Student: A lone arginine sits among the strands of this site on the bacterial protein ApaG. Here is the target: MNQVNKVDITVETQYLKNQIPGKDKYAFAYKISIHNNGQQSVQLLNRYWLITDGNGEKTEVQGAGVIGEQPHIQIGDSFQYTSGAVLDTPVGTMQGYYEMQREDGERFQAEINVFSLAVPNAVN

The starting minibinder has 86 residues: PLKFNFQGYYVEFDILRRYRRGKFTVIEANVTIISEEGDILKVFVAVNYNEKEEFTVEIKPAKGELTEDDFELVQFVVSAVIAYLN

Computed backbone of the complex, before any changes:
């Protein structure tokens, strides 16, 4: 199956069980792996995230790059990074996209399918 | 830079940029955290937070990689700063 803009995005999440003192906050790490299975090298230009907590309260993130970088990802290579999120609820979701640019100059969005942030057993 | 003690750590939180984007606040900062034993952690953070102080944070260490404990500590420090600024 040969897709021109095949960028595989996988996410690992981890609940950080040491609680923020004095408040009901829930801290998470999410590790993103971005793998270029396409036919050209790509550069990650921009990110967009929508984070929704268990009460429907939203946080949007929009900006250039990730972790202060706009990485070039060669054919067959991966780029990985970890970021954090802190919510008022023990469950929530994240979704978004990266805006990518191919070596021929064409831009496309690499979608990040919705995934959960959850304290283990919070949904039982 | 903001200077304070947090759970036995000394923190310097040097805000480089701070602006609003709609209902969300963006902070970029250099953070220095010093333990009671004198260990020093330096990171760059990019923070986005909402009115309820929920946030995301991207953390770039000055050297190497962060341990899980250091990653958690930075998140806790950021949470404390957001509460102070809000």
């Amino acid at each position: 199956m040969n897709q021109v803009n095949k960028v595989d995005i996988t996410v690992e999440t981890q609940y950080l069980k040491n609680q923020i003192p004095g408040k009901d906050k829930y801290a998470f790490a999410y590790k993103i792996s971005i793998h270029n299975n396409g036919q050209q090298s790509v550069q990650l230009l921009n990110r967009y995230w929508l984070i929704t907590d268990g009460n429907g309260e939203k946080t949007e993130v929009q900006g250039a790059g990730v972790i202060g970088e706009q990485p070039h990802i060669q054919i067959g290579d991966s780029f990985q990074y970890t970021s954090g999120a802190v919510l008022d609820t023990p469950v929530g979701t994240m979704q978004g996209y990266y805006e990518m640019q191919r070596e021929d100059g064409e831009r496309f969005q690499a979608e990040i399918n919705v995934f959960s942030l959850a304290v283990p057993n919070a949904v039982n | 830079p903001l200077k304070f003690n947090f759970q036995g750590y000394y923190v310097e939180f040097d805000i480089l940029r701070r602006y609003r984007r709609g209902k969300f606040t963006v902070i970029e900062a250099n953070v220095t955290i010093i333990s009671e034993e004198g260990d020093i952690l330096k990171v760059f953070v990019a923070v986005n937070y909402n009115e309820k102080e929920e946030f995301t944070v991207e953390i770039k260490p000055a050297k190497g990689e962060l341990t899980e404990d250091d990653f958690e500590l930075v998140q806790f420090v950021v949470s404390a700063v957001i509460a102070y600024l809000n």

Tutor: All the structures and outcomes we discuss are computed predictions, untested by experiment. Each round mutates the best binder so far, called the reference.

Student: E58S changes strand 5, where Glu58 forms a salt bridge with that target arginine, Arg47, and contacts Val66 and Ile67. Is binding better or worse?

Tutor: Neither; predicted binding is about equal, so the reference stays. Ser58 still touches target Ile67, and the salt bridge appears dispensable here.

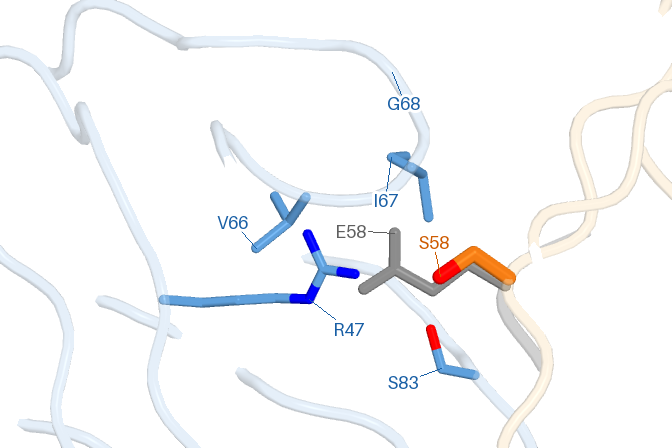
E58S, with the old side chain gray, the new one orange, and target residues including Arg47 and Ile67 blue. Here and below, any dashes link polar atoms that lie close in one sampled model; some don't hold up in repeat predictions, and the text doesn't count them.

Student: Also on strand 5, Phe55 rests against target Val86 and pairs with its backbone. True or false: F55M favors binding.

Tutor: False; predicted binding is far worse, with no reliable placement of the binder. Flexible methionine may support the paired strands less well than a ring.

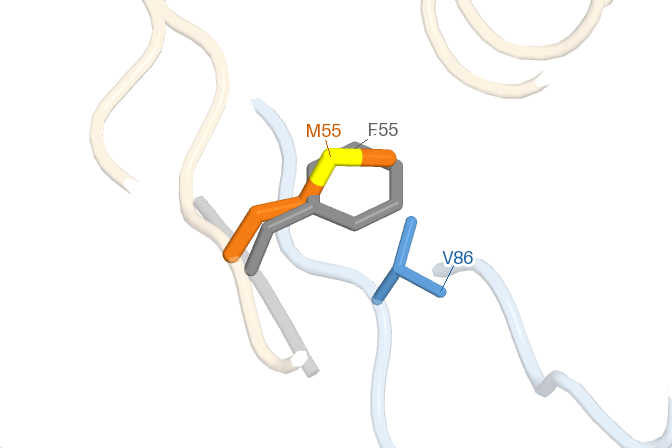
F55M beside target Val86.

Student: Binder Asn50 hydrogen-bonds to target Lys58 and Thr59, while Phe76, on the binder's helix, covers target Asn18 to Ile20. Does N50L/F55E/F76R stick better?

Tutor: No, it is predicted to bind far worse, and its position is uncertain. Losing Phe55 again could suffice, but the three effects cannot be separated.

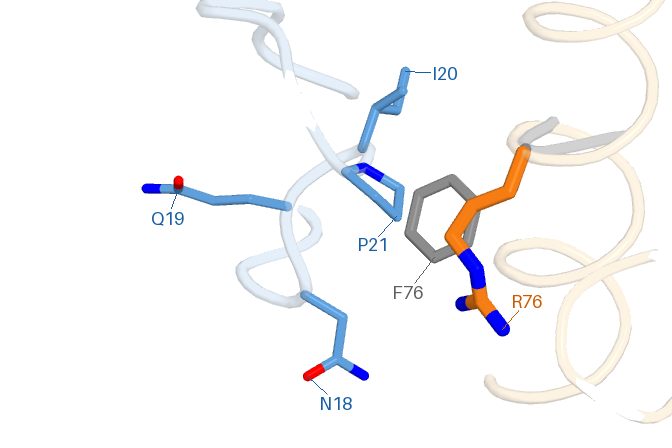
F76R overlaid on the reference pose, near target Asn18 to Pro21.

Student: Judge F76Y alone, against that same target loop: does binding drop?

Tutor: No, predicted binding climbs sharply, making this the reference. Tyr76 hydrogen-bonds to the backbone of target Asn18 and reaches Pro21. A hydroxyl-bearing ring plausibly suits a loop offering both polar backbone and nonpolar side chains.

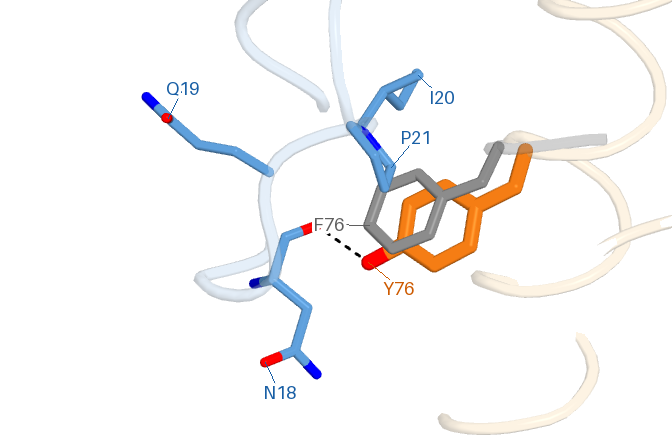
F76Y with target Asn18, Gln19, Ile20 and Pro21.

Student: Farther along the helix, Ala83 only grazes target Lys23. Does A83D leave binding better or worse?

Tutor: Better, by prediction, and it is carried forward. Asp83 forms a salt bridge with that lysine, so the opposite charges probably explain the gain.

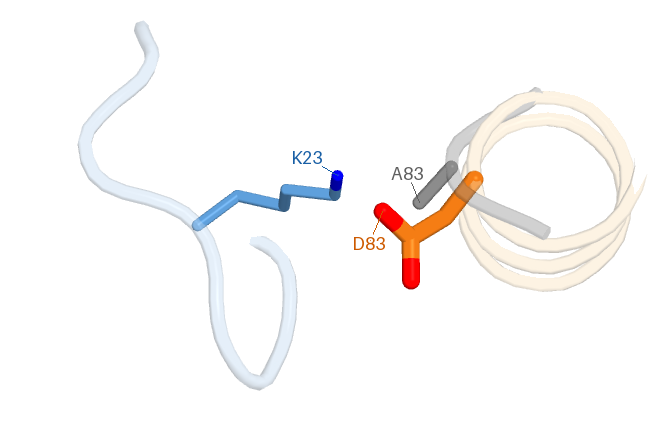
A83D beside target Lys23.

Student: N50Y/Q75W/Y76R replaces three residues that hydrogen-bond to the target backbone, at Lys58, Phe28 and Asn18 respectively. True or false: it favors binding.

Tutor: False; modelled binding is far worse and the binder shifts. Trp75 spreads over target residues including Ile20 and Val86, but Tyr50 has no stable partner and Arg76 only brushes target Gln19. Either added bulk or lost bonds could be responsible.

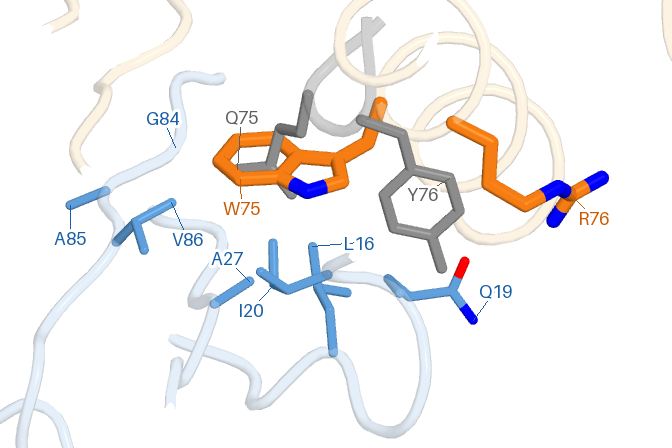
Q75W/Y76R near target Gln19, Ile20, Ala27 and Val86.

Student: Does Q75V alone, giving up the helix's bond to target Phe28, make the binder stick better?

Tutor: No, predicted binding stays roughly where it was. Val75 lightly touches target Leu16, Ala27 and Val86, and the glutamine's bond seems to add little.

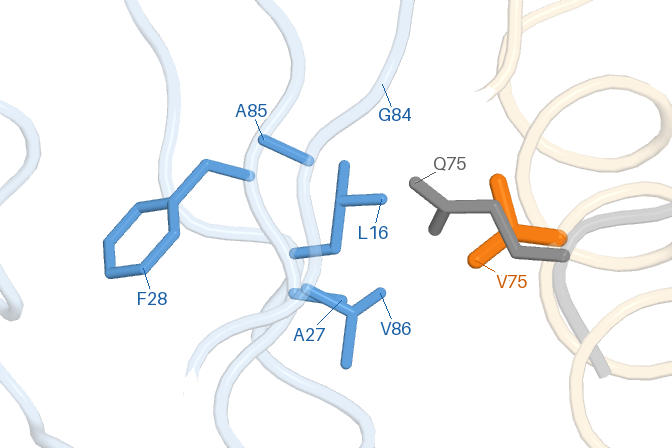
Q75V among target Leu16, Ala27, Phe28 and Val86.

Student: Binder Phe24 lies along target Lys58 to Glu60. The binder's Glu54 sits by target Asp53, Leu87 and Asp88, and its Lys60 pairs with target Glu69. Judge F24K/E54Y/K60Y: does binding drop?

Tutor: Yes, steeply in the prediction, leaving no trustworthy pose. Any relief of repulsion between acids may be outweighed by lost packing and the lost salt bridge, though no single mutation can be blamed.

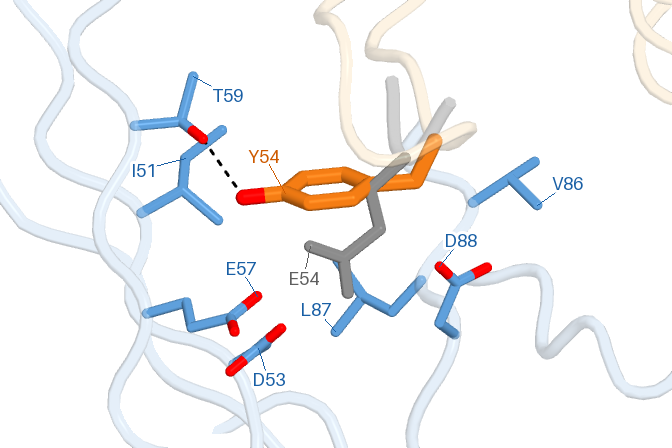
E54Y near target Asp53, Leu87 and Asp88.

Student: F24L/F71V/Y76F shrinks Phe24 on strand 3, removes Tyr76's hydroxyl, and trims the helix's Phe71, which spans target Leu16, Ala29 and Thr82 to Gly84. Better or worse?

Tutor: Predicted binding is better, and all three join Asp83 in the reference. Leu24 meets target Thr59 and Val61, Val71 retains only Leu16, and Phe76 covers Asn18 to Pro21. Binder Ile59 gains a backbone bond with target Thr82. Smaller side chains may let the strands pair further, but the credit belongs to the set.

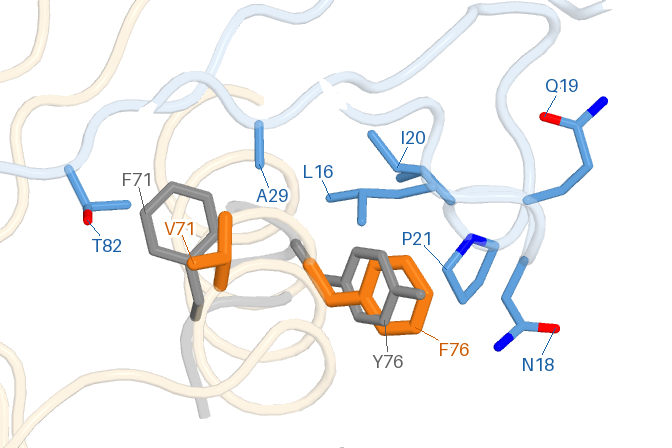
F71V/Y76F with target Leu16, Asn18 to Pro21, Ala29 and Thr82.

Student: Binder Glu58 now touches target Tyr81 as well as Arg47, Val66 and Ile67. True or false: E58V favors binding.

Tutor: False; computed binding is far worse, with no dependable pose. Serine was tolerated in the starting design, so charge alone is an unlikely explanation. Branched, nonpolar valine may fit this partly polar spot poorly, or the current reference may depend more on glutamate.

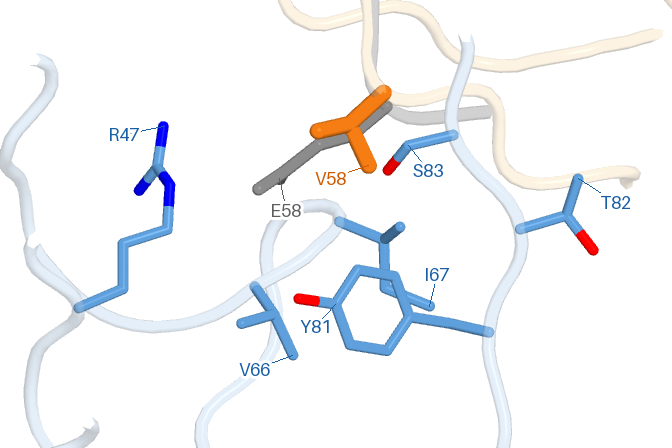
E58V overlaid on the reference pose, near target Arg47, Ile67 and Tyr81.

Student: Asn48 on strand 4 leans against target Val61. Does N48A improve the grip?

Tutor: No, expected binding hardly moves. Ala48 keeps that contact, suggesting the amide is unnecessary.

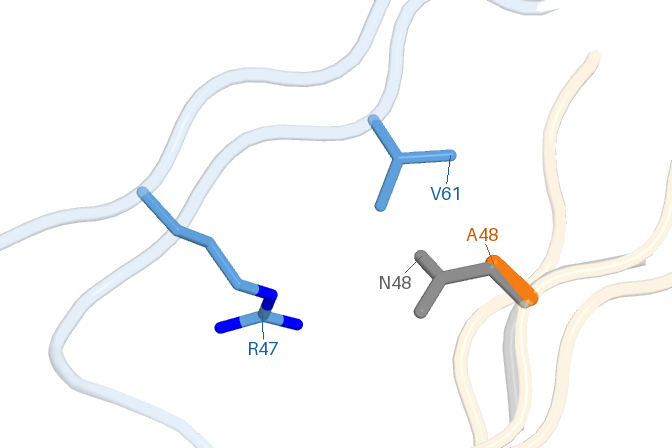
N48A with target Arg47 and Val61.

Student: Binder Arg21 touches target Gln62, Gln75 contacts target Phe28 and Val86, and Phe76 covers the target's Asn18 loop. Does binding drop with R21E/Q75I/F76Q?

Tutor: No, it is predicted to hold steady, and the reference stays. All three new side chains make only glancing contact, so the contacts do not explain why losing the ring is tolerated.

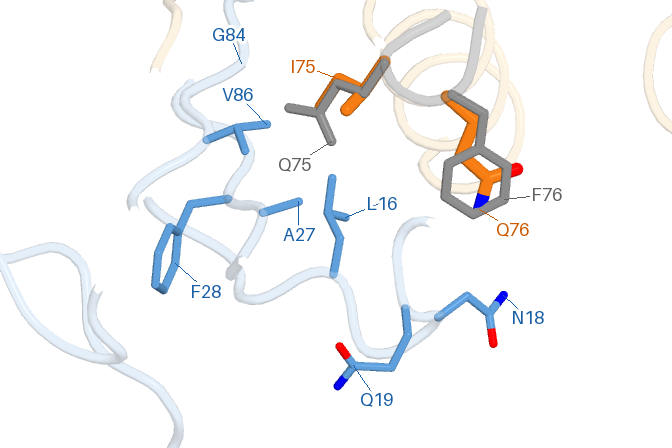
Q75I/F76Q near target Asn18, Gln19, Phe28 and Val86.

Student: F55V puts a strand-friendly residue where the ring meets target Val86. Is binding better or worse?

Tutor: Far worse, as modelled. Val55 keeps the backbone bond to target Val86, but its packing moves to Thr59 and neighboring contacts rearrange. Together with methionine's result, this suggests the ring's size and shape matter.

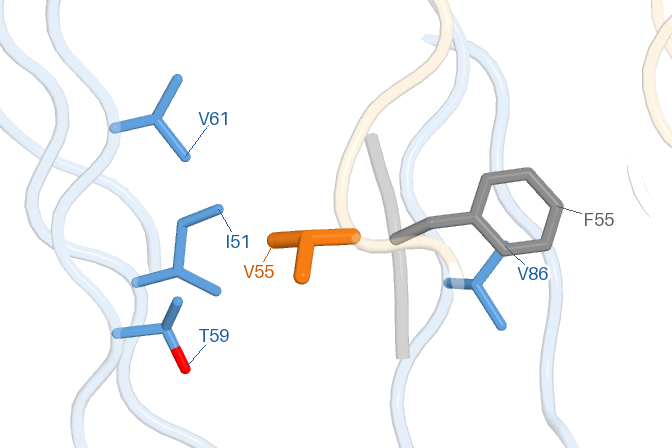
F55V among target Ile51, Thr59, Val61 and Val86.

Student: Ile59 on strand 5 pairs with the backbone of target Thr82. True or false: I59M favors binding.

Tutor: False; predicted binding is essentially unaffected. Met59 makes the same bond, which presumably asks little of the side chain.

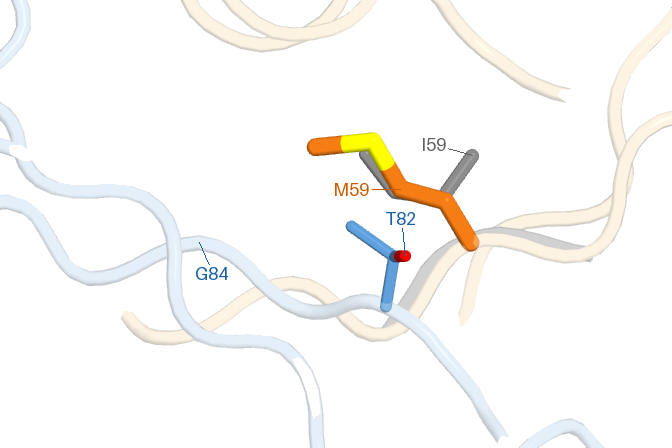
I59M beside target Thr82 and Gly84.

Student: Phe44 on strand 4 rests on target Ile67 and Gly68, and Asn48 on target Val61. Lys52, in a binder loop, forms salt bridges with target Asp53, Glu57 and Asp88. Does F44M/N48E/K52N stick better?

Tutor: No, predicted binding worsens. Glu48 gains a salt bridge to target Arg47, but Met44 makes no lasting contact and Asn52 keeps only a backbone bond to target Lys25. Either loss could matter.

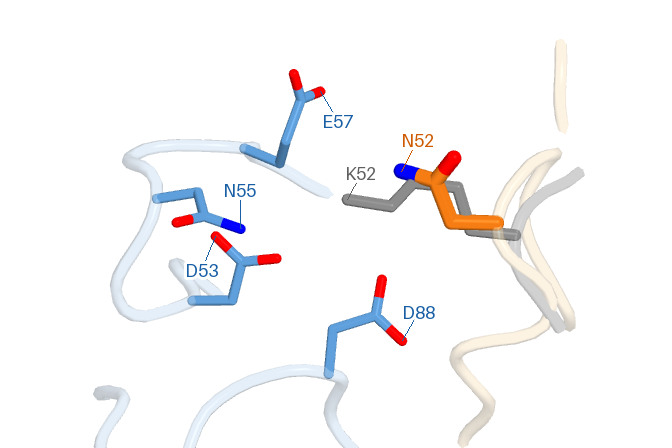
K52N near target Asp53, Glu57 and Asp88.

Student: N48E/K52R/T67S changes two of those positions plus Thr67, a binder loop residue with no regular target partner. Does binding drop?

Tutor: No, it holds level in the prediction, leaving the reference unchanged. Glu48 again pairs with target Arg47, without evident benefit. Arg52 pairs with target Glu57 and Asp88, probably standing in for lysine.

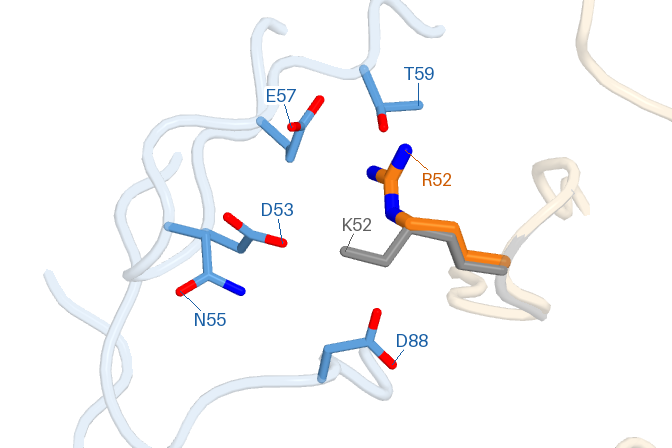
K52R near target Asp53, Glu57 and Asp88.

Student: On strand 2, Arg21 lies against target Gln62. Does R21Q bind better or worse?

Tutor: Neither; computed binding is about equal. Gln21 hydrogen-bonds to that residue's backbone, apparently an even trade.

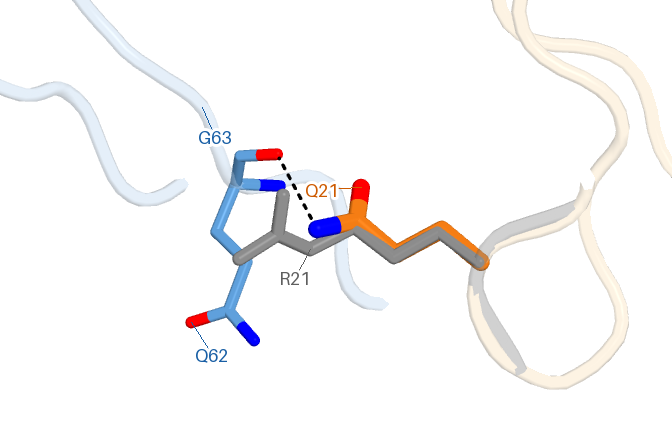
R21Q with target Gln62 and Gly63.

Student: True or false: F44M alone, replacing the ring on target Ile67 and Gly68, favors binding.

Tutor: False; predicted binding is worse. Met44 loses hold of that loop, and the bond between binder Ile59 and target Thr82 disappears, as it does with F44M/N48E/K52N. The ring may brace the strand pairing, and its loss could account for that triple's decline.

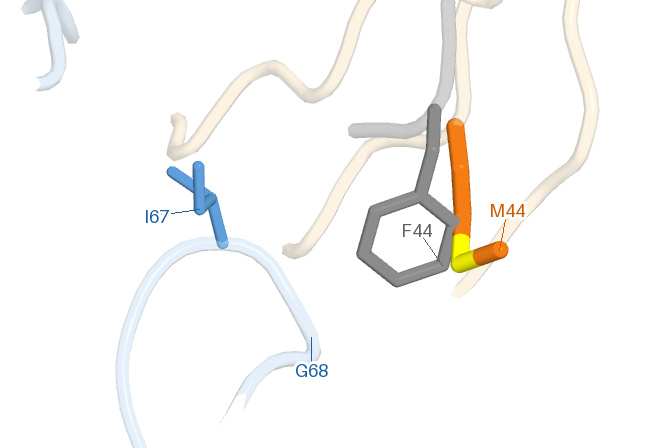
F44M beside target Ile67 and Gly68.

Student: Which design ranks highest overall?

Tutor: The one carrying F24L/F71V/A83D, with position 76 back at phenylalanine. It is predicted to bind far better than the start: PLKFNFQGYYVEFDILRRYRRGKLTVIEANVTIISEEGDILKVFVAVNYNEKEEFTVEIKPAKGELTEDDVELVQFVVSAVIDYLN

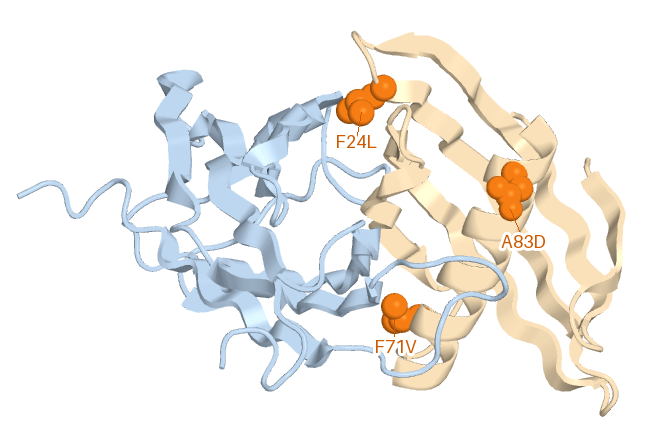
The final complex, with the target pale blue, the binder pale orange, and side chains differing from the start as orange spheres.

Student: What does this target want from a binder?

Tutor: The predictions favor a strand whose positions 55, 57 and 59 pair with the backbone of target Val86, Gly84 and Thr82, supported by phenylalanines at binder positions 55 and 44. They favor a polar residue at 58 and aspartate at 83, facing target Lys23. Smaller nonpolar residues at 24 and 71 do well, though they are tested only in combination.

At binder position 76, tyrosine beats phenylalanine in the one direct comparison, yet later combinations accommodate phenylalanine or glutamine. A positive charge at 52 complements the target's acidic patch, without being shown to be essential, while 21, 48, 59 and 75 tolerate some variety. The predictions argue against methionine or valine at 55, valine at 58 and methionine at 44. Arginine at 76 is also suspect, although it appears only alongside other mutations.